Researcher: The target is a TipAS antibiotic-recognition domain-containing protein from Clostridia.

Target sequence: MLGSSTKNSVITRSAASFLLNRRPKNGCISRSWVNKMKNYETEARSRWGNTDAYREHEQKTKNYTKEKWAEANDGMMAIFAEFAVCKNSGASTNSAEAQALVAKLQAHITANYYTCTDEILAGLGQMYVADERFKKNIDKYGEGTAEFAADAIAAYTK

Starting minibinder: ELSEEEREEMREEFREFLKKLLKKMIEMAKEMGEEAAEDVFMNVMALIIAAAPVAKKNNDDDDDDQ

Co-folded model of the target and the binder:
């Protein structure tokens, strides 16, 4: 148990939401969920990684509570929601507004996970549109959001 | 710059890191629910994959141009 969550964040939400989120409780996470997570791990295992980035990630997150993990994730997803608003406003991907969002994303990743170099950021932007899993996650804020963000990242990292 | 032995050591270290990360995310799913933990894990995995392997224009990660 990560400490502060037993009585508060999960239980203080609606009982139905809490039960659905933890339905396979007794160490029995659903098989399909485990298989999905293993597929992500397997893809990563085929690579050897930038040693500085994953080591920094491990150090920065070693004491993260589940609340901190959720907070950092929510912050990143909020930036993608801002990309959707920016896109819908008609701004171009190389506009000051879009470029500021890219800088904000890069700063968020650096503050919470690892030093996000321009090289890593460029690769991340390419992956957001090349990988359907990540693209669909971003596009929940609006169709075309992932492509807008990726194009803005590409302009930023040139 | 890196010998093949050094590259293999880096691959094994990375694999151990991934095993630890997966274990942590499974523990989180037991606490915060599968849906919330999956969102966190999916985004973290994107970050990790983007950092590995990073360069193919630069041979420092693979083999030549030493």
């Amino acid at each position: 148990m990560l400490g502060s969550s037993t009585k508060n964040s999960v239980i203080t939400r609606s009982a139905a939401s809490f039960l659905l989120n933890r339905r396979p409780k007794n160490g029995c996470i659903s098989r399909s969920w485990v298989n999905k997570m293993k597929n992500y791990e397997t893809e990563a295992r085929s690579r050897w990684g930038n040693t500085d980035a994953y080591r920094e990630h491990e150090q920065k997150t070693k004491n993260y509570t589940k609340e901190k993990w959720a907070e950092a994730n929510d912050g990143m997803m909020a930036i993608f929601a801002e990309f959707a608003v920016c896109k819908n406003s008609g701004a171009s991907t190389n506009s000051a507004e879009a470029q500021a969002l890219v800088a904000k994303l890069q700063a968020h990743i650096t503050a919470n996970y690892y030093t996000c170099t321009d090289e890593i950021l460029a690769g991340l932007g390419q992956m957001y549109v090349a990988d359907e899993r990540f693209k669909k996650n971003i596009d929940k804020y609006g169709e075309g959001t992932a492509e807008f963000a990726a194009d803005a990242i590409a302009a930023y990292t040139k | 710059e890196l010998s093949e032995e050094e590259r293999e050591e880096m691959r094994e270290e990375f694999r151990e890191f991934l095993k630890k990360l997966l274990k942590k995310m499974i523990e989180m799913a037991k606490e915060m629910g599968e849906e919330a933990a999956e969102d966190v894990f999916m985004n973290v995995m994107a970050l990790i994959i983007a950092a590995a392997p990073v360069a193919k224009k630069n041979n420092d990660d693979d083999d030549d141009d030493q």

All structures and binding outcomes here are computed, not measured.

Do R15E and F17M, in the binder's first helix, favour or disfavour binding?

Modeller: They disfavour it, in the prediction. Glu15 turns a like-charge encounter with target Arg45 into a salt bridge, but Met17 keeps only target Tyr54 and Glu58, losing the His57 contact of Phe17. Losing the aromatic ring may outweigh the better charge pairing, though neither mutation is tested alone.

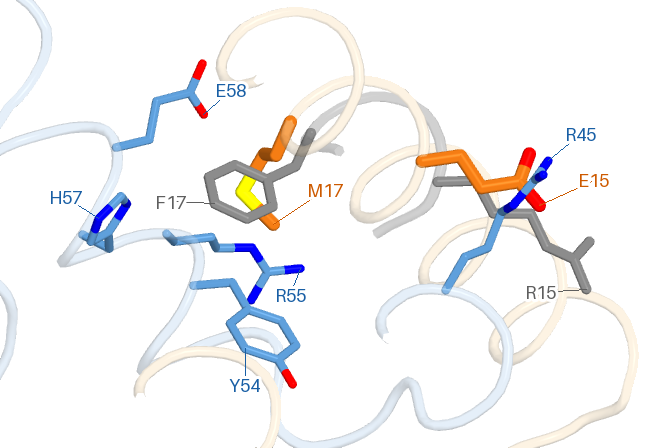
R15E and F17M near target Arg45, Tyr54, His57 and Glu58, with old side chains gray, new ones orange and target residues blue. Here and below, any dashes link polar atoms that lie close in one sampled model; the description keeps to bonds found in a majority of the models.

Researcher: What's the effect of R15M with E34K?

Modeller: Negative, as modelled. Met15 leaves target Arg45 and only grazes Glu41. In the second helix, Glu34 hydrogen-bonds to target Ser30 and Trp33 and rests against Pro24 and Ile29, whereas Lys34 finds no stable partner. That lost anchor plausibly contributes.

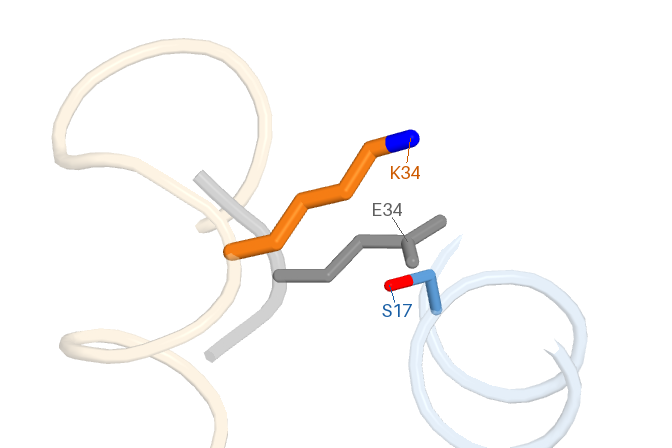
E34K with target Ser17, the old binder superimposed on the new pose.

Researcher: Does binding rise after A29G?

Modeller: No, it is predicted to fall. Ala29, late in the first helix, nestles against target Ile29 and Trp33, and glycine loses both. The methyl group probably fills useful space, and glycine may also destabilise the helix.

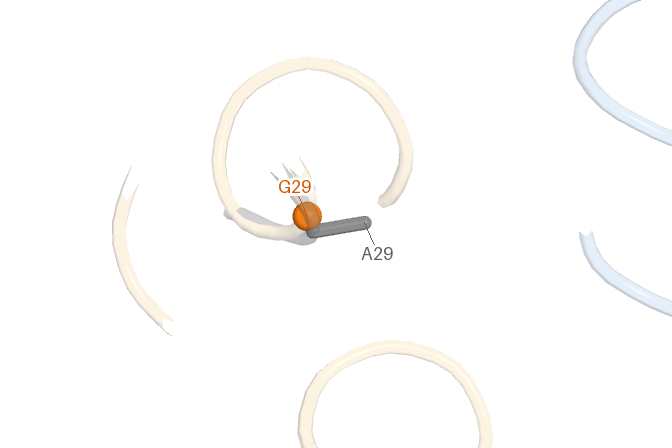
A29G, the old binder superimposed on the new pose, with no target residue near enough to draw.

Researcher: Would L18H with A50S tighten or loosen the grip?

Modeller: Loosen it, the model suggests. Leu18 in the first helix lies across target Glu41, Ala44 and Arg45, while histidine retains only Glu41. Ser50 in the second helix still meets target Leu124, but brings a hydroxyl to a greasy neighbour. Either could cost something.

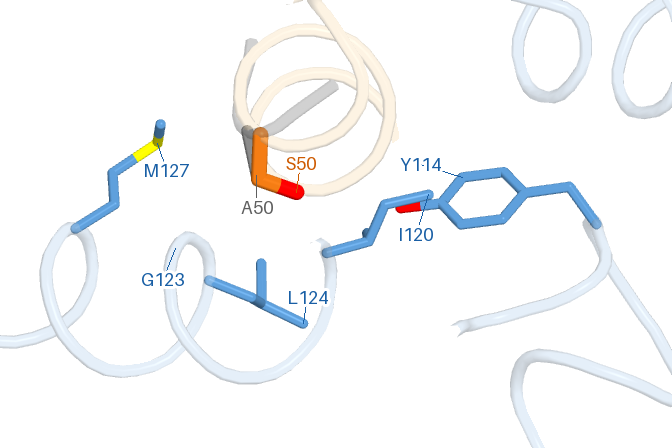
A50S among target Tyr114, Ile120, Gly123, Leu124 and Met127.

Researcher: Does L18K alone favour or disfavour binding?

Modeller: It disfavours predicted binding. Like histidine, lysine touches target Glu41 but gives up Ala44 and Arg45, and no salt bridge appears. This spot seems to prefer a nonpolar side chain covering the alanine and the hydrocarbon stems of its charged neighbours.

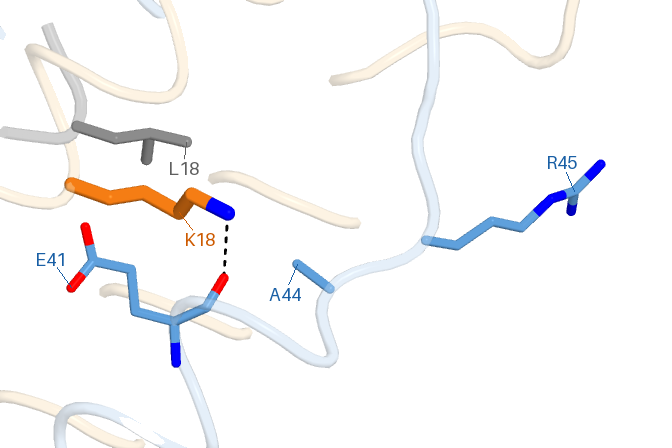
L18K beside target Glu41, Ala44 and Arg45.

Researcher: What's the effect of P53D?

Modeller: Positive, by prediction, so this candidate becomes the template. Pro53 in the second helix hardly reaches target Arg47 and Trp48, whereas Asp53 forms a salt bridge with Arg47. That pairing likely helps, and removing proline may also relax the helix.

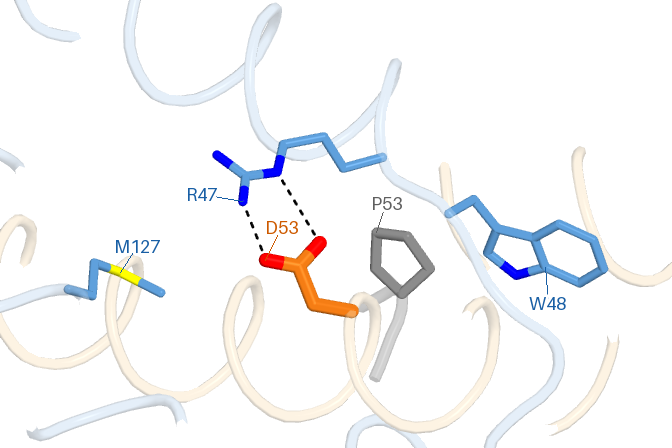
P53D near target Arg47, Trp48 and Met127.

Researcher: Does binding rise after M32Q and I49F?

Modeller: No, computed binding stays about flat, and the template is unchanged. Gln32 loses the contact Met32 makes with target Ala70. Phe49, in the second helix, keeps isoleucine's contacts with target Glu43, Ala44, Arg47 and Met127 and adds Phe134. Gain and loss may cancel, or both may matter little.

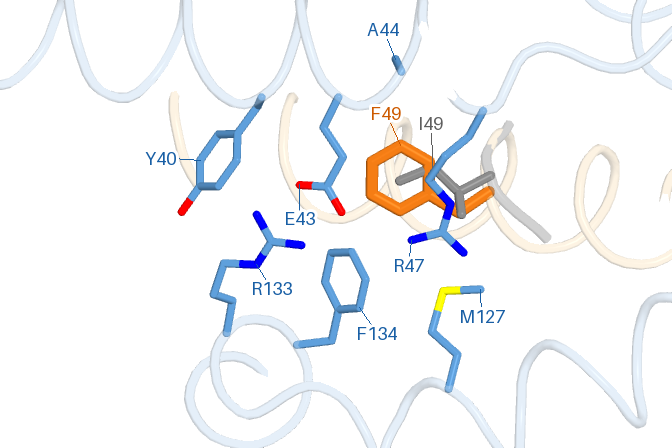
I49F surrounded by target Tyr40, Glu43, Ala44, Arg47, Met127 and Phe134.

Researcher: Would E34I with F41D tighten or loosen the grip?

Modeller: Loosen it greatly, in the prediction, and no reliable bound arrangement emerges. In the template, Glu34 hydrogen-bonds to target Ser30, which an isoleucine side chain cannot do. Phe41, further along the second helix, sits against target Met37 and Tyr40, an unpromising place for a charge. Their separate shares are unknown.

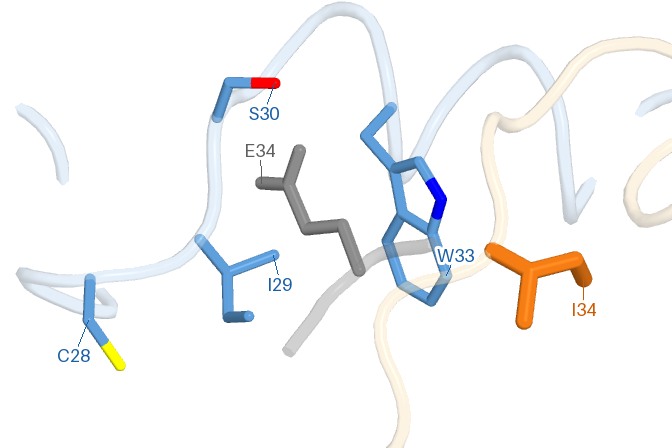
E34I near target Cys28, Ile29, Ser30 and Trp33, the candidate superimposed on the template's pose.

Researcher: Do A37W and D39A, both in the second helix, favour or disfavour binding?

Modeller: They strongly disfavour it, as modelled. Trp37 keeps alanine's contact with target Trp33 and adds Trp69, but binder Glu38 loses its hold on target Trp33 and Met37, perhaps through crowding. Meanwhile, Ala39 forfeits aspartate's hydrogen bonds to target Asn73 and Asn137 and its salt bridge with Lys140.

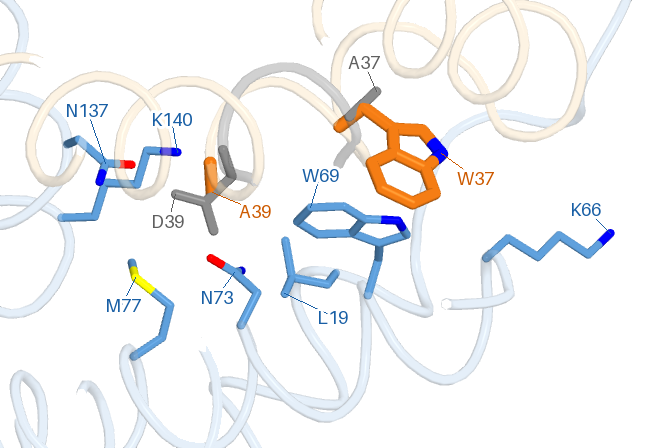
A37W and D39A near target Trp69, Asn73, Asn137 and Lys140.

Researcher: What's the effect of N58D?

Modeller: Neutral, by prediction, so it isn't kept. Asn58, far along the second helix, only brushes target Glu119. Aspartate puts like charges close together, yet with little apparent cost, possibly because water screens them at the interface's edge.

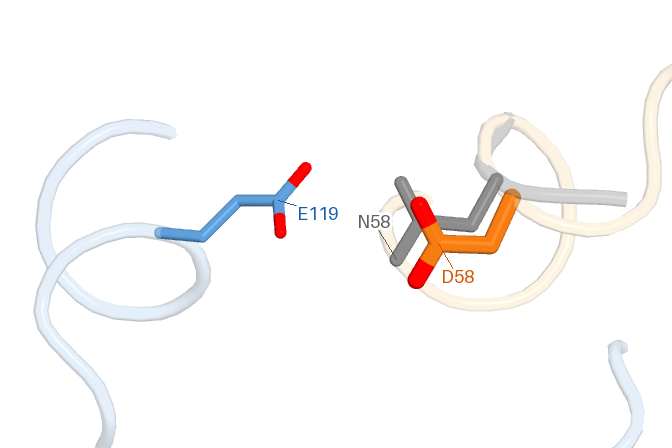
N58D beside target Glu119.

Researcher: Does binding rise after F14E and N58Y?

Modeller: No, it is expected to fall. Tyr58 hydrogen-bonds to target Glu119, but in the first helix Glu14 retains only target Trp48 and Tyr54, losing phenylalanine's contacts with Ala44 and Arg45. A charge replacing a ring among aromatic neighbours is the likelier cause, though it isn't isolated.

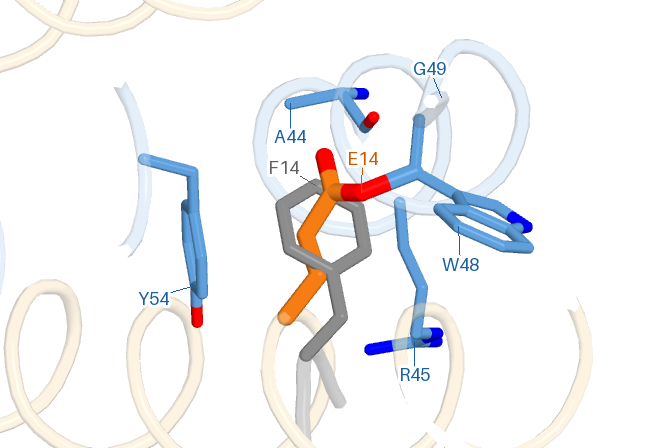
F14E among target Ala44, Arg45, Trp48 and Tyr54.

Researcher: Would M28L with M42W tighten or loosen the grip?

Modeller: Tighten it, the model suggests, and both join Asp53 in the template. Leu28 in the first helix keeps target Trp69 and adds Lys66. Trp42 in the second meets the same target residues as methionine: Tyr40, Arg133, Phe134 and Asn137. Its broad ring may fill that partly aromatic site better, but the credit belongs to the pair.

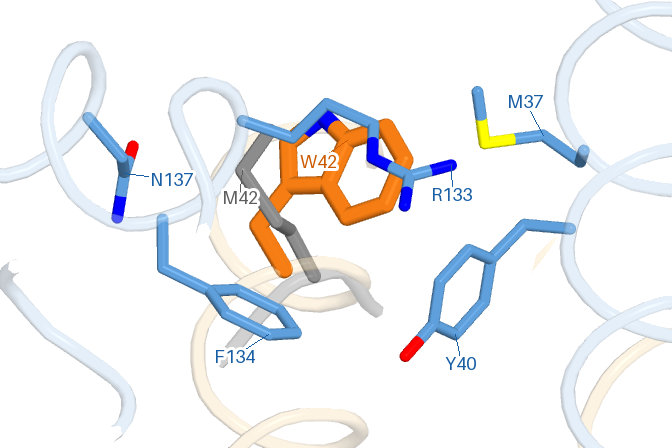
M42W among target Met37, Tyr40, Arg133, Phe134 and Asn137.

Researcher: Does E34H favour or disfavour binding?

Modeller: It strongly disfavours predicted binding. Histidine still touches target Ile29 and Trp33 and hydrogen-bonds to the backbone of Cys28 and Ser30, but glutamate's bond to the Ser30 side chain disappears. The contacts hardly explain so large a drop. Since this mutation stands alone, I infer that the target loop suits glutamate's carboxylate specifically.

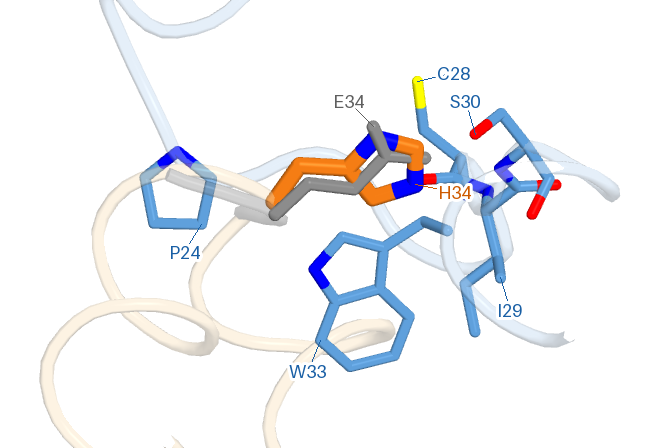
E34H beside target Pro24, Cys28, Ile29, Ser30 and Trp33.

Researcher: What's the effect of R11W?

Modeller: Negative, as computed. Arg11, early in the first helix, rests against target Trp48, and tryptophan extends that contact to Glu41, Ala44 and Arg45. However, binder Phe14 and Arg15 lose their packing with target Arg45. The bulk may displace useful neighbours, although new salt bridges also appear, leaving the cause uncertain.

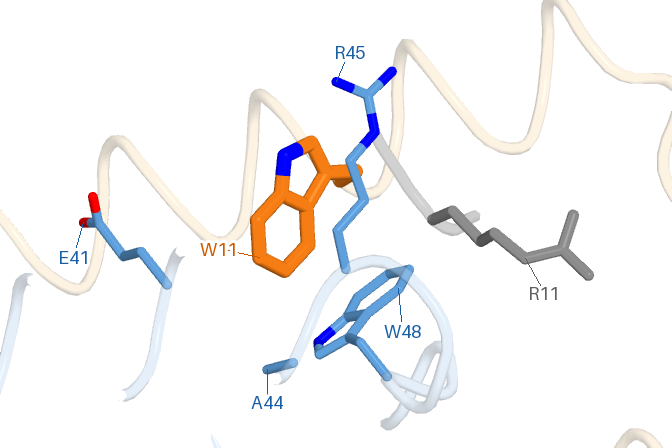
R11W near target Glu41, Ala44, Arg45 and Trp48.

Researcher: Does binding rise after A46N and A55L in the second helix?

Modeller: No, it falls sharply in the prediction. Asn46 keeps target Phe134 and adds Met127, placing a polar amide against nonpolar side chains. Leu55 keeps target Asn50 and Thr51 but loses Gly49. Binder Trp42 and Asn43 also lose their links to target Asn137, so the larger residues may be pushing the helix out of place.

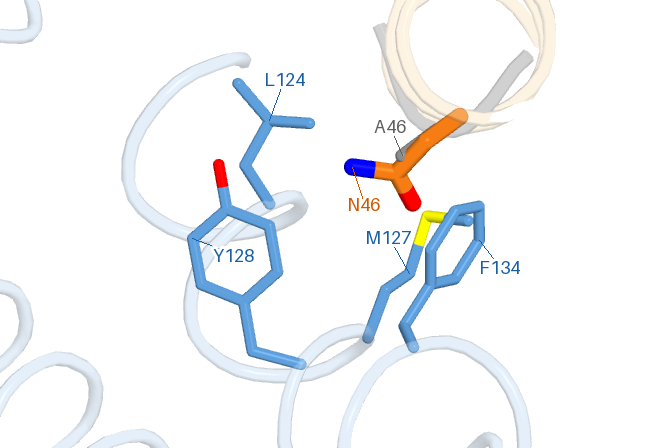
A46N among target Leu124, Met127, Tyr128 and Phe134.

Researcher: Would G33Y with E34Y tighten or loosen the grip?

Modeller: Loosen it greatly, as modelled, with no dependable placement on the target. Gly33 has no lasting target contact, but it sits in the loop between the binder's helices, where its flexibility may matter. Tyr34 again removes the carboxylate that bonds to target Ser30. Either mutation could be responsible.

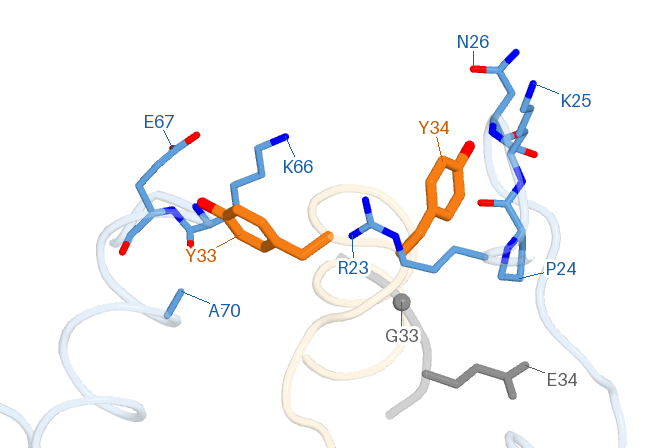
G33Y and E34Y with target Arg23, Pro24, Lys66 and Glu67, the candidate superimposed on the template's pose.

Researcher: Do R11A and E38D favour or disfavour binding?

Modeller: They strongly disfavour it, by prediction. Ala11 trades target Trp48 for Arg45. In the second helix, Glu38 hydrogen-bonds to target Trp33, touches Met37 and forms a salt bridge with Lys36, while Asp38 holds none of these. The charge is unchanged, so reach probably matters, though R11A may share the blame.

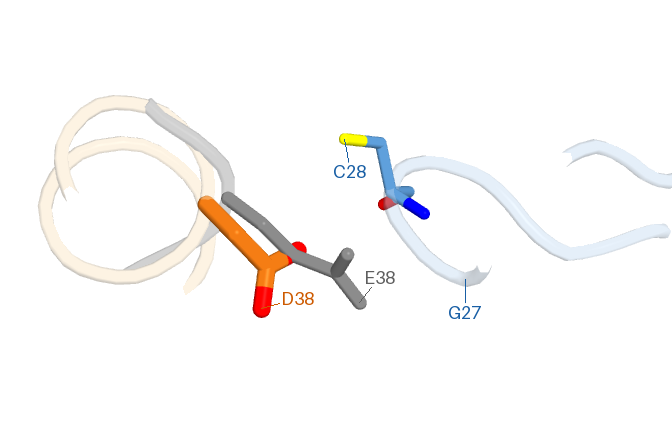
E38D with target Gly27 and Cys28, the old binder superimposed on the new pose.

Researcher: Which design comes out best overall?

Modeller: The template carrying P53D, M28L and M42W. It is predicted to bind far better than the start, with a confidently modelled interface.

Final sequence: ELSEEEREEMREEFREFLKKLLKKMIELAKEMGEEAAEDVFWNVMALIIAAADVAKKNNDDDDDDQ

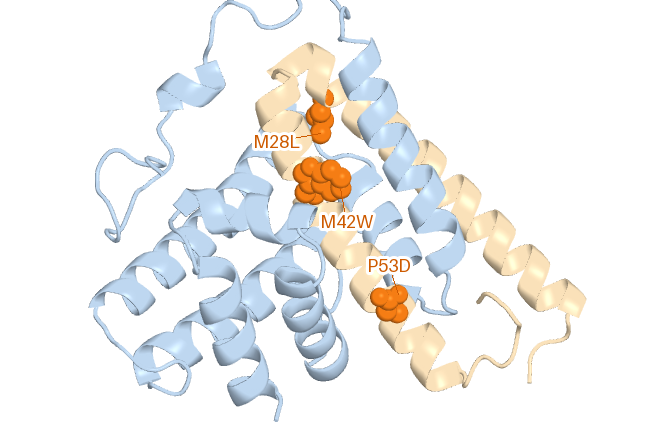
The whole final complex, with the target pale blue, the binder pale orange and side chains differing from the start as orange spheres.

Researcher: What does this target want from a binder?

Modeller: The predictions favour nonpolar coverage held in place by well-fitted acidic residues. Single mutations give the clearest evidence: binder Glu34 at target Ser30, Asp53 paired with target Arg47, Leu18 over target Ala44 and Arg45, and Ala29 against target Ile29 and Trp33.

Paired mutations suggest, less firmly, aromatic rings at binder positions 14 and 17 near target Tyr54, and at 41 and 42 near target Tyr40, with Leu28 against target Trp69. They also support keeping binder Glu38 for target Lys36, Asp39 for target Lys140, and small side chains at binder positions 37, 46 and 55.

The predictions argue against replacing binder Glu34, putting polar groups on nonpolar patches, or adding bulk like binder Trp11 merely to touch more of the target.